# Substitutions in a nanobody designed against a DUF6966 protein

The target, a DUF6966 domain-containing protein from Gammaproteobacteria: MYENIRVQLTEMISLLEDEKSDWWVKHFKRALSAFDSNEFLNCANIIMAGSGGIGSLNDLVLGQSTNAKGEFCWKANADELNQKYKHLLGELYAFSKSVQKGS

The starting binder, a nanobody (VHH): EVQLVESGGRLVRTGGSLRLSCAASGFTFSNYHMGWFRQAPGKEREVVAAILARTGIAWHADFVKGRFTISRDNAKNTVYLQMNSLKPEDTAVYYCAAMDRRDEQNFPAYWGQGTQVTVSS

A model of the two together, with the target as the first chain:
């Protein structure tokens, strides 16, 4: 029933691992564990607990880097990286809200 | 031939608001991430905000989150910085910068001349 959600959770985890966002990797691994235990409401609650304002999933921007001088720059794929992130997050939020409503 | 021209910097009181503009020419604007940087006397230049070329996703440094907003208008080749709840610590020369989205190790390739923002007590 939720076959694509597991794929999207694993894709999100992989994306965040590549971006060294360790705290959010742990967060989504907890959600995936709940999903694999068929605890779909718990999975949804974990995902939505990450939503909000400053410092939340909604505030996260990927693809930031520093050059050899320690100066701010973007990775070459930053647009694509954030587009993928926003898409995955949107799908996971839609799933989570649907589960929360139907409970 | 490439030009970035900042405008809008002036003296404002603490708690005031100000909007900076940066008009760009001489390059394909949609291929460049844009950013605002600032440098106060005796301090290193620091990034304030950046906005991605294609997606328009905005990033803001922690010290300005909730107060400053970067935006871009690709039709006008212009990037903006809306600055609210200004503090004396925001006093600096503000620079617009362009970063080629296709270059993996780019430092900003182009810089404006800067516009002075002074926030009085």
């Amino acid at each position: 029933m939720y076959e694509n959600i597991r794929v999207q959770l694993t894709e999100m985890i992989s994306l965040l691992e590549d971006e060294k966002s360790d705290w959010w990797v742990k967060h989504f691994k907890r959600a995936l564990s709940a999903f694999d235990s068929n605890e779909f409401l718990n999975c949804a609650n974990i995902i939505m607990a990450g939503s909000g304002g400053i410092g939340s999933l909604n505030d996260l921007v990927l693809g930031q880097s520093t050059n050899a001088k320690g100066e701010f720059c973007w990775k070459a794929n930053a647009d694509e990286l954030n587009q993928k992130y926003k898409h995955l997050l949107g799908e996971l939020y839609a799933f989570s809200k649907s589960v929360q409503k139907g409970s | 031939e490439v030009q970035l021209v900042e405008s809008g910097g002036r003296l404002v009181r603490t708690g005031g608001s100000l909007r900076l503009s940066c008009a760009a020419s001489g390059f394909t604007f949609s291929n460049y991430h844009m950013g605002w940087f600032r440098q106060a006397p005796g301090k290193e230049r620091e990034v304030v905000a950046a906005i991605l070329a294609r997606t328009g996703i905005a990033w803001h440094a922690d010290f300005v989150k909730g107060r400053f907003t970067i935006s871009r208008d690709n039709a006008k080749n212009t990037v903006y910085l809306q600055m609210n709840s200004l503090k004396p610590e925001d006093t600096a020369v503000y620079y617009c910068a362009a970063m080629d989205r296709r270059d993996e190790q780019n430092f900003p390739a182009y810089w404006g001349q800067g516009t002075q923002v002074t926030v009085s007590s």

The site combined a strand bearing target Phe72 and Trp74 with a helix bearing the acidic Asp79 and Glu80. The nanobody's CDR2 loop spanned both, with further contacts from CDR1, CDR3 and the framework. Numbering runs sequentially along each chain and follows no antibody scheme.

All structures and binding effects described here were computed, not measured. Each variant was compared with the reference, meaning the best design up to that point.

## 1. Trp59 to Asn

It would seem that changing Trp59 to Asn in CDR2 left predicted affinity lower. The tryptophan had rested against target Val61, Gln64, Phe72 and Trp74 and hydrogen-bonded to Gln64. The variant could not be placed reliably, but a small amide probably could not cover the surface that the broad ring had.

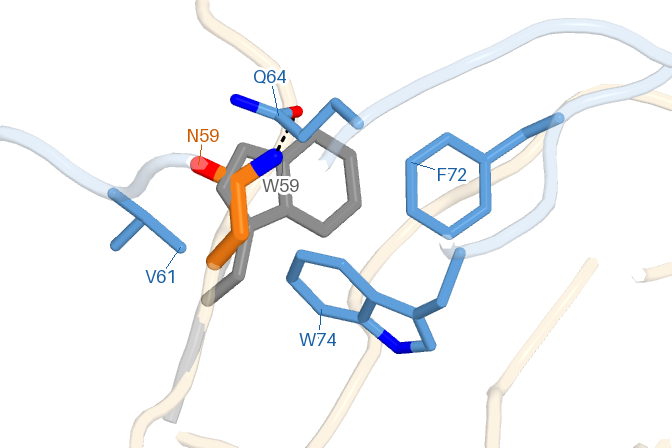
Trp59 to Asn, with the old side chain in gray, the new one in orange, and target Val61, Gln64, Phe72 and Trp74 in blue. Each close-up shows one of several predicted models, with close polar atoms joined by dashes; some don't hold up in repeat predictions, and the text doesn't count them.

## 2. Asp103 to Glu

The computed effect of Asp103 to Glu, in CDR3, was neutral for binding. Aspartate only grazed target Trp74 and Ala76, and glutamate only Ala76. Lengthening a peripheral side chain while keeping its charge apparently mattered little.

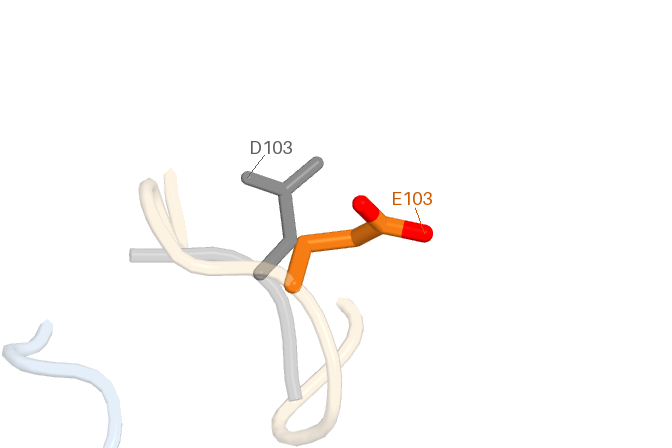
Asp103 to Glu, with no target residue near enough to be drawn.

## 3. Glu104 to Leu

Against the target, Glu104 to Leu made for a far worse predicted binder. This CDR3 glutamate had lain against target Ala76, and the leucine variant gave no dependable binding geometry. That modest contact does not explain so large a loss, though the position may need a polar or acidic group.

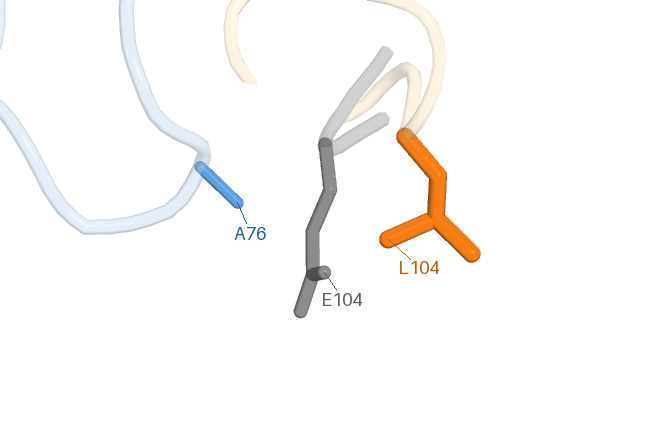
Glu104 to Leu beside target Ala76.

## 4. Leu52 to Asp

Changing Leu52 to Asp in CDR2 appeared to leave modelled affinity far lower. Leucine had nestled among target Trp74, Ala78, Asp79 and Asn82. The variant's placement was uncertain, but aspartate would be expected to give up hydrophobic packing and bring a negative charge close to the target's own Asp79.

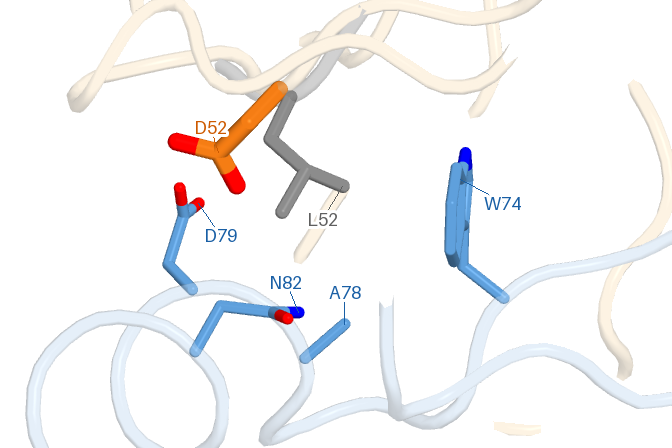
Leu52 to Asp, laid onto the reference's pose, with target Trp74, Ala78, Asp79 and Asn82.

## 5. Arg101 to Ser

For Arg101 to Ser in CDR3, the predicted effect was neutral. Salt bridges to target Asp79 and Glu80 gave way to a faint touch on Ala76. Elsewhere, binder Trp59 lost its hydrogen bond to target Gln64, while binder Phe37 gained packing against target Phe72. These changes may have balanced out, or the salt bridges were worth little, as is common near solvent.

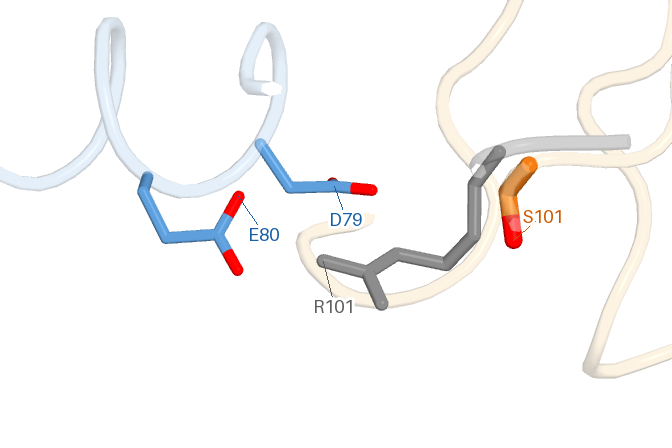
Arg101 to Ser with target Asp79 and Glu80.

## 6. Asn106 to Lys

Asn106 to Lys made for an essentially unchanged binder in the predictions. The CDR3 asparagine skimmed target Cys73 and Trp74, whereas lysine skimmed Asn67. With neither firmly engaged, there was presumably little to gain or lose.

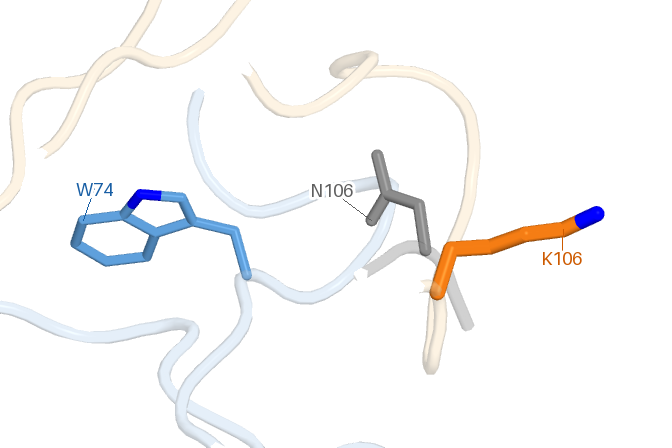
Asn106 to Lys near target Trp74.

## 7. Ala50 to Ile

It would seem that Ala50 to Ile left predicted affinity much lower. The methyl group of this CDR2 alanine had sat directly against target Phe72 and Trp74. No trustworthy arrangement emerged for the variant, possibly because isoleucine was too bulky to fit beside those rings.

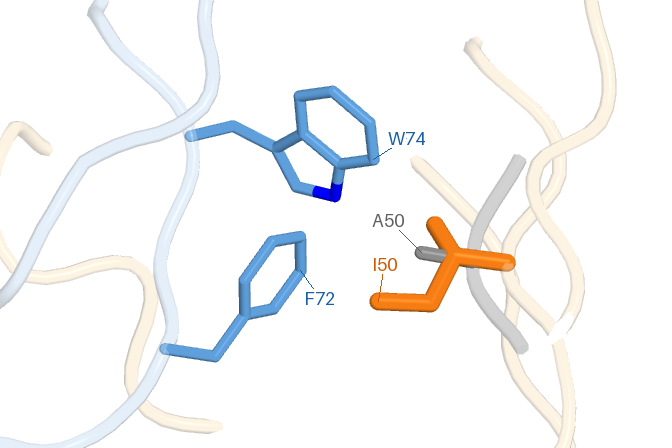
Ala50 to Ile with target Phe72 and Trp74.

## 8. Ala58 to Val

The modelled effect of Ala58 to Val was unfavorable for binding. Alanine had hardly reached target Val61, and the variant could not be positioned with confidence, so the contacts offer no explanation. A branched side chain might have disturbed CDR2 between binder Ile57 and Trp59, both of which met the target.

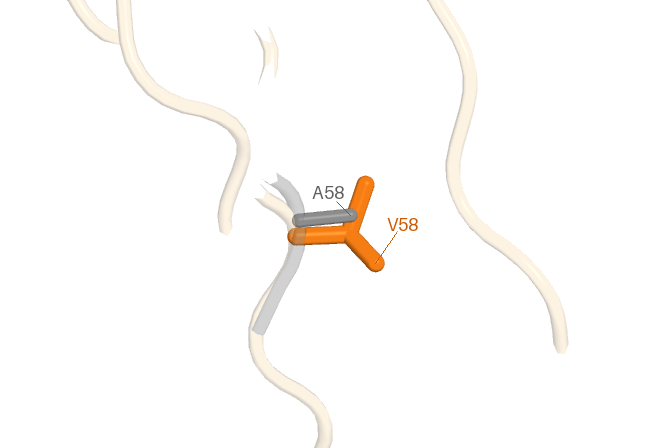
Ala58 to Val, with no target residue close enough to show.

## 9. Ala50 to Val

Against the target, Ala50 to Val made for a far poorer predicted binder. Alanine's fit against target Phe72 and Trp74 was again replaced by an uncertain complex. Valine is smaller than isoleucine, so this second loss suggests very little spare room, at least for side chains that branch near the backbone.

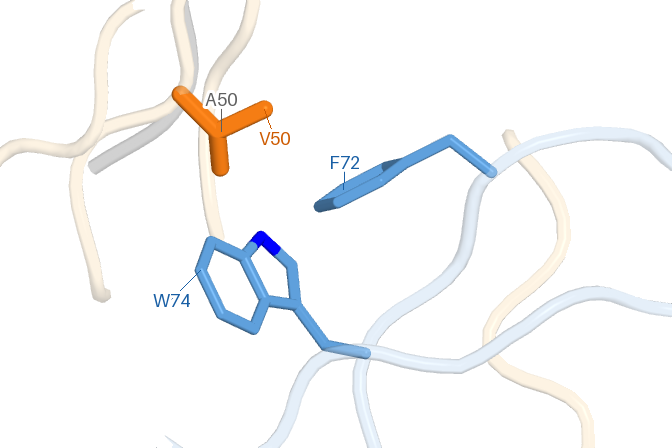
Ala50 to Val with target Phe72 and Trp74.

## 10. Arg54 to Asn

Changing Arg54 to Asn in CDR2 appeared to lower computed affinity. Arginine had formed a salt bridge with target Glu80 and leaned on Asp79, to which its backbone also hydrogen-bonded. The variant's geometry was unresolved. Asparagine could in principle keep the backbone bond, so the missing charge and reach are the likelier causes.

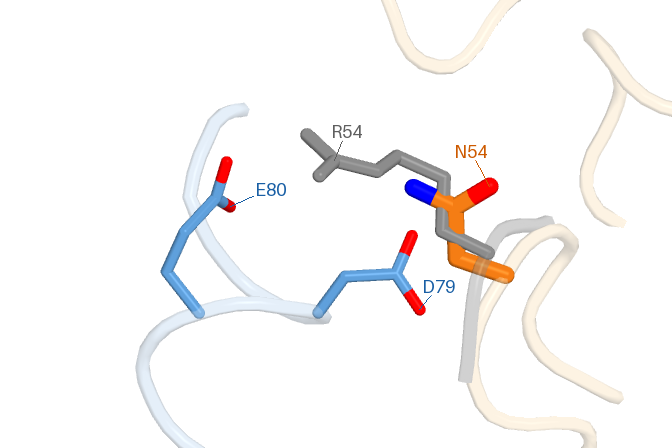
Arg54 to Asn beside target Asp79 and Glu80.

## 11. Leu52 to Ile

The predicted effect of Leu52 to Ile was strongly unfavorable. Leucine had fitted against target Trp74, Ala78, Asp79 and Asn82, but its isomer yielded no convincing complex. Since both aspartate and isoleucine fared badly, this position seems to depend on leucine's shape, with hydrophobicity alone being insufficient. The starting design remained the reference.

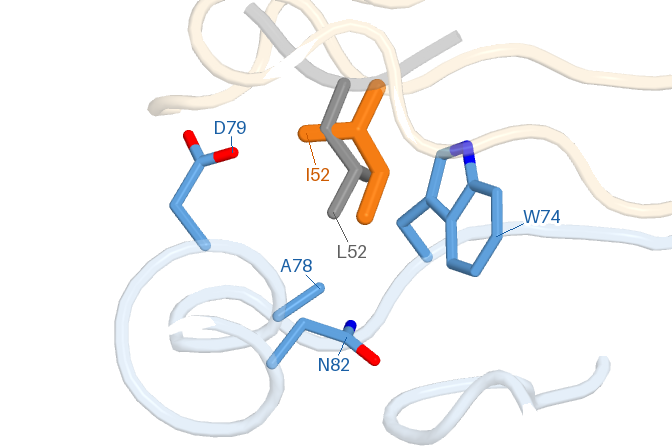
Leu52 to Ile among target Trp74, Ala78, Asp79 and Asn82.

## 12. Met99 to Gln

Met99 to Gln, in CDR3, made for a better predicted binder. Glutamine preserved methionine's packing against target Trp74 and added a hydrogen bond to that residue's backbone. The side chains are similar in length, so the gain plausibly came from placing an amide within reach of a polar partner. This variant became the reference.

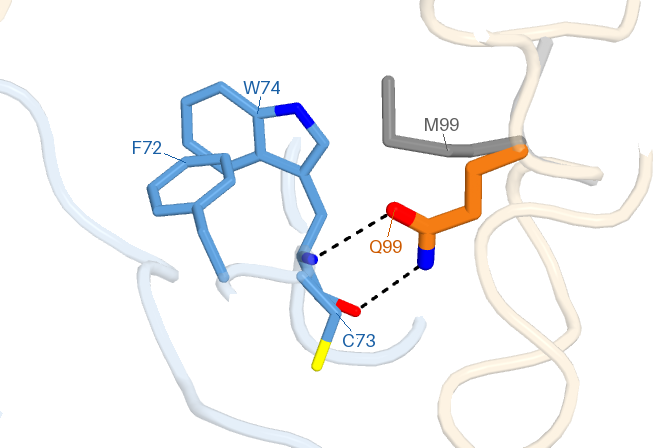
Met99 to Gln with target Phe72, Cys73 and Trp74.

## 13. Gln105 to Glu

It would seem that Gln105 to Glu left predicted affinity about where it was. Both residues made only glancing contact with target Asn67, and the added charge in CDR3 apparently found no partner. The substitution was not kept.

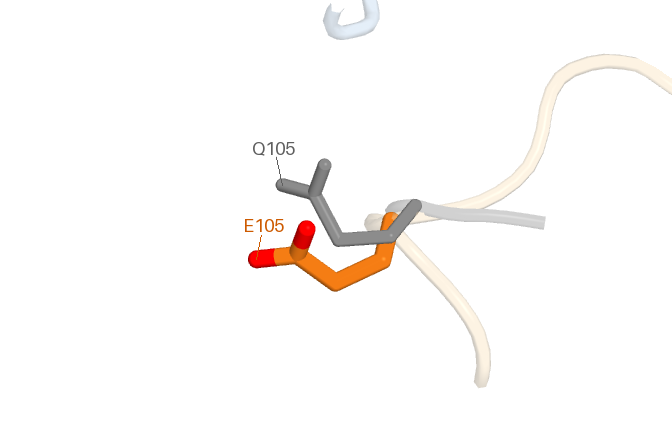
Gln105 to Glu, with no target residue within drawing range.

## 14. Pro108 to Phe

The computed effect of Pro108 to Phe, in CDR3, was favorable for binding. Proline had made no consistent contact, whereas phenylalanine settled against target Phe72 and Cys73. In the binder's framework, Phe37 also met target Phe72, and Arg45 formed a salt bridge with target Glu71. The new ring probably helped by covering more nonpolar surface, although removing proline may also have let the loop adjust. Phe108 joined Gln99 in the reference.

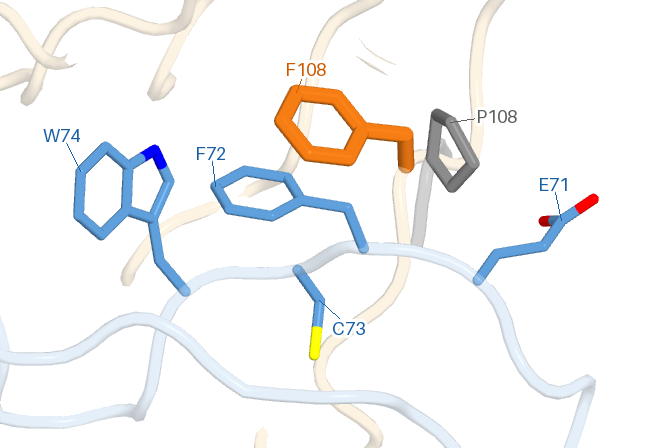
Pro108 to Phe with target Glu71, Phe72, Cys73 and Trp74.

## 15. Asn106 to Asp

Against the target, Asn106 to Asp made for much the same predicted binder. Asparagine by now rested on target Cys73, while aspartate only brushed Asn67 and the stretch from Cys73 to Ala76. Binder Phe108 gained packing against target Trp74, perhaps in compensation. Like lysine before it, aspartate was not carried forward.

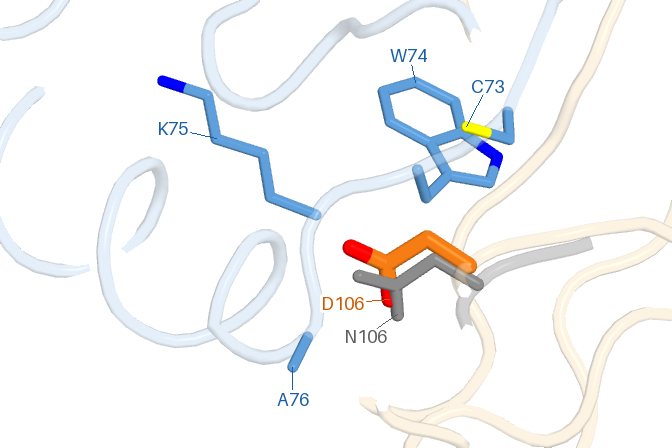
Asn106 to Asp alongside target Cys73, Trp74, Lys75 and Ala76.

## 16. Phe107 to Gly

Changing Phe107 to Gly in CDR3 appeared to leave modelled affinity far higher. The phenylalanine had lain against target Glu71 in the starting design, but in the current reference it merely grazed Asn67 and Cys73, as did glycine.

The differences arose elsewhere. Binder Glu104 gained a hydrogen bond to target Ser65 and packing against Ser65 and Lys75. Meanwhile, binder Phe37 and Ala50 lost their packing against target Phe72, and binder Arg45 lost its salt bridge to target Glu71. One reading is that exchanging an underused ring for flexible glycine let CDR3 seat itself better, outweighing those losses. Gly107 was added to the reference.

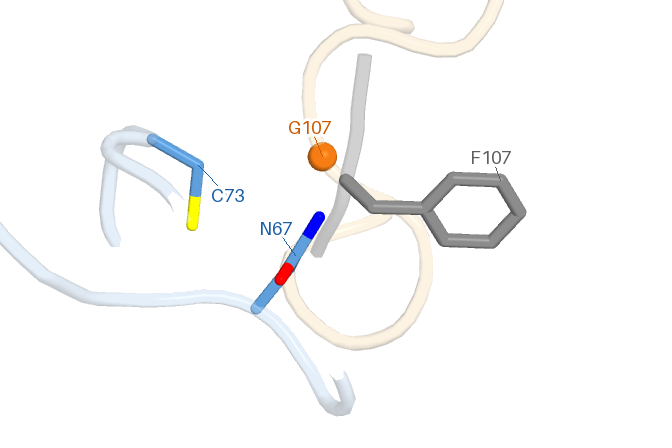
Phe107 to Gly near target Asn67 and Cys73.

## 17. Glu104 to Asp

For Glu104 to Asp, the predicted effect was neutral. The shorter acid lost its hydrogen bond and packing with target Ser65, but still lay against Lys75 and hydrogen-bonded to the backbone of Ala76. The Ser65 contact therefore seems dispensable, and is unlikely to account alone for the gain from Gly107. The reference kept Glu104.

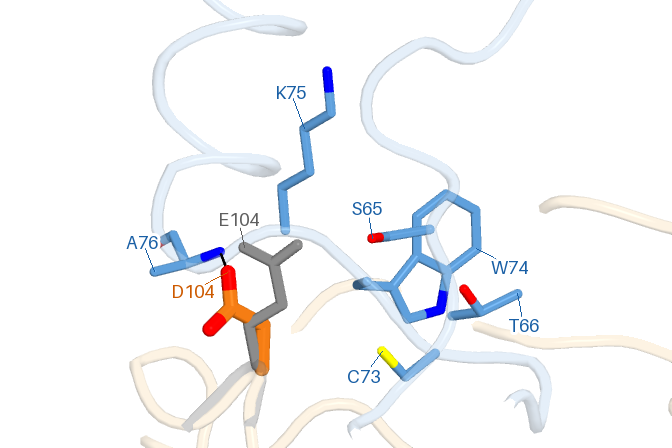
Glu104 to Asp with target Ser65, Thr66 and Cys73 through Ala76.

## The best design and what the target wants

The best design combined Met99 to Gln, Pro108 to Phe and Phe107 to Gly. It was predicted to bind far better than the start, with a confidently modelled interface.

Its sequence: EVQLVESGGRLVRTGGSLRLSCAASGFTFSNYHMGWFRQAPGKEREVVAAILARTGIAWHADFVKGRFTISRDNAKNTVYLQMNSLKPEDTAVYYCAAQDRRDEQNGFAYWGQGTQVTVSS

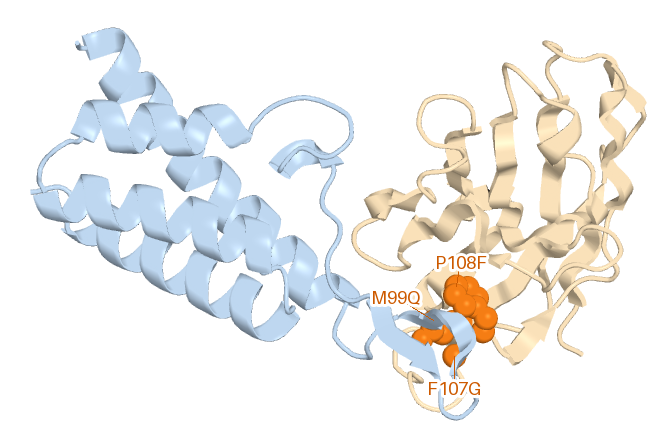
The final complex, with the target in pale blue, the binder in pale orange and the side chains that differ from the start as orange spheres.

The predictions favor a close fit around target Phe72 and Trp74. In the binder's CDR2, that means a small alanine at 50, leucine at 52 and a broad tryptophan at 59. Facing the target's acidic helix, binder Arg54 was preferred over asparagine, although its salt bridge was absent from the final model. Binder Thr55 and Ile57 also contacted that helix but were never varied.

In CDR3, the predictions favor a glutamine at 99 that reaches the backbone of target Trp74, an aromatic ring at 108 against target Phe72 through Trp74, and glycine beside it at 107. Either acid served at 104, next to target Lys75. The substitutions tried at binder positions 101, 103, 105 and 106 made little difference.

The predictions argue against larger, branched side chains at binder positions 50 and 58, an acid or altered branching at 52, a small polar residue at 59, and leucine in place of the acid at 104.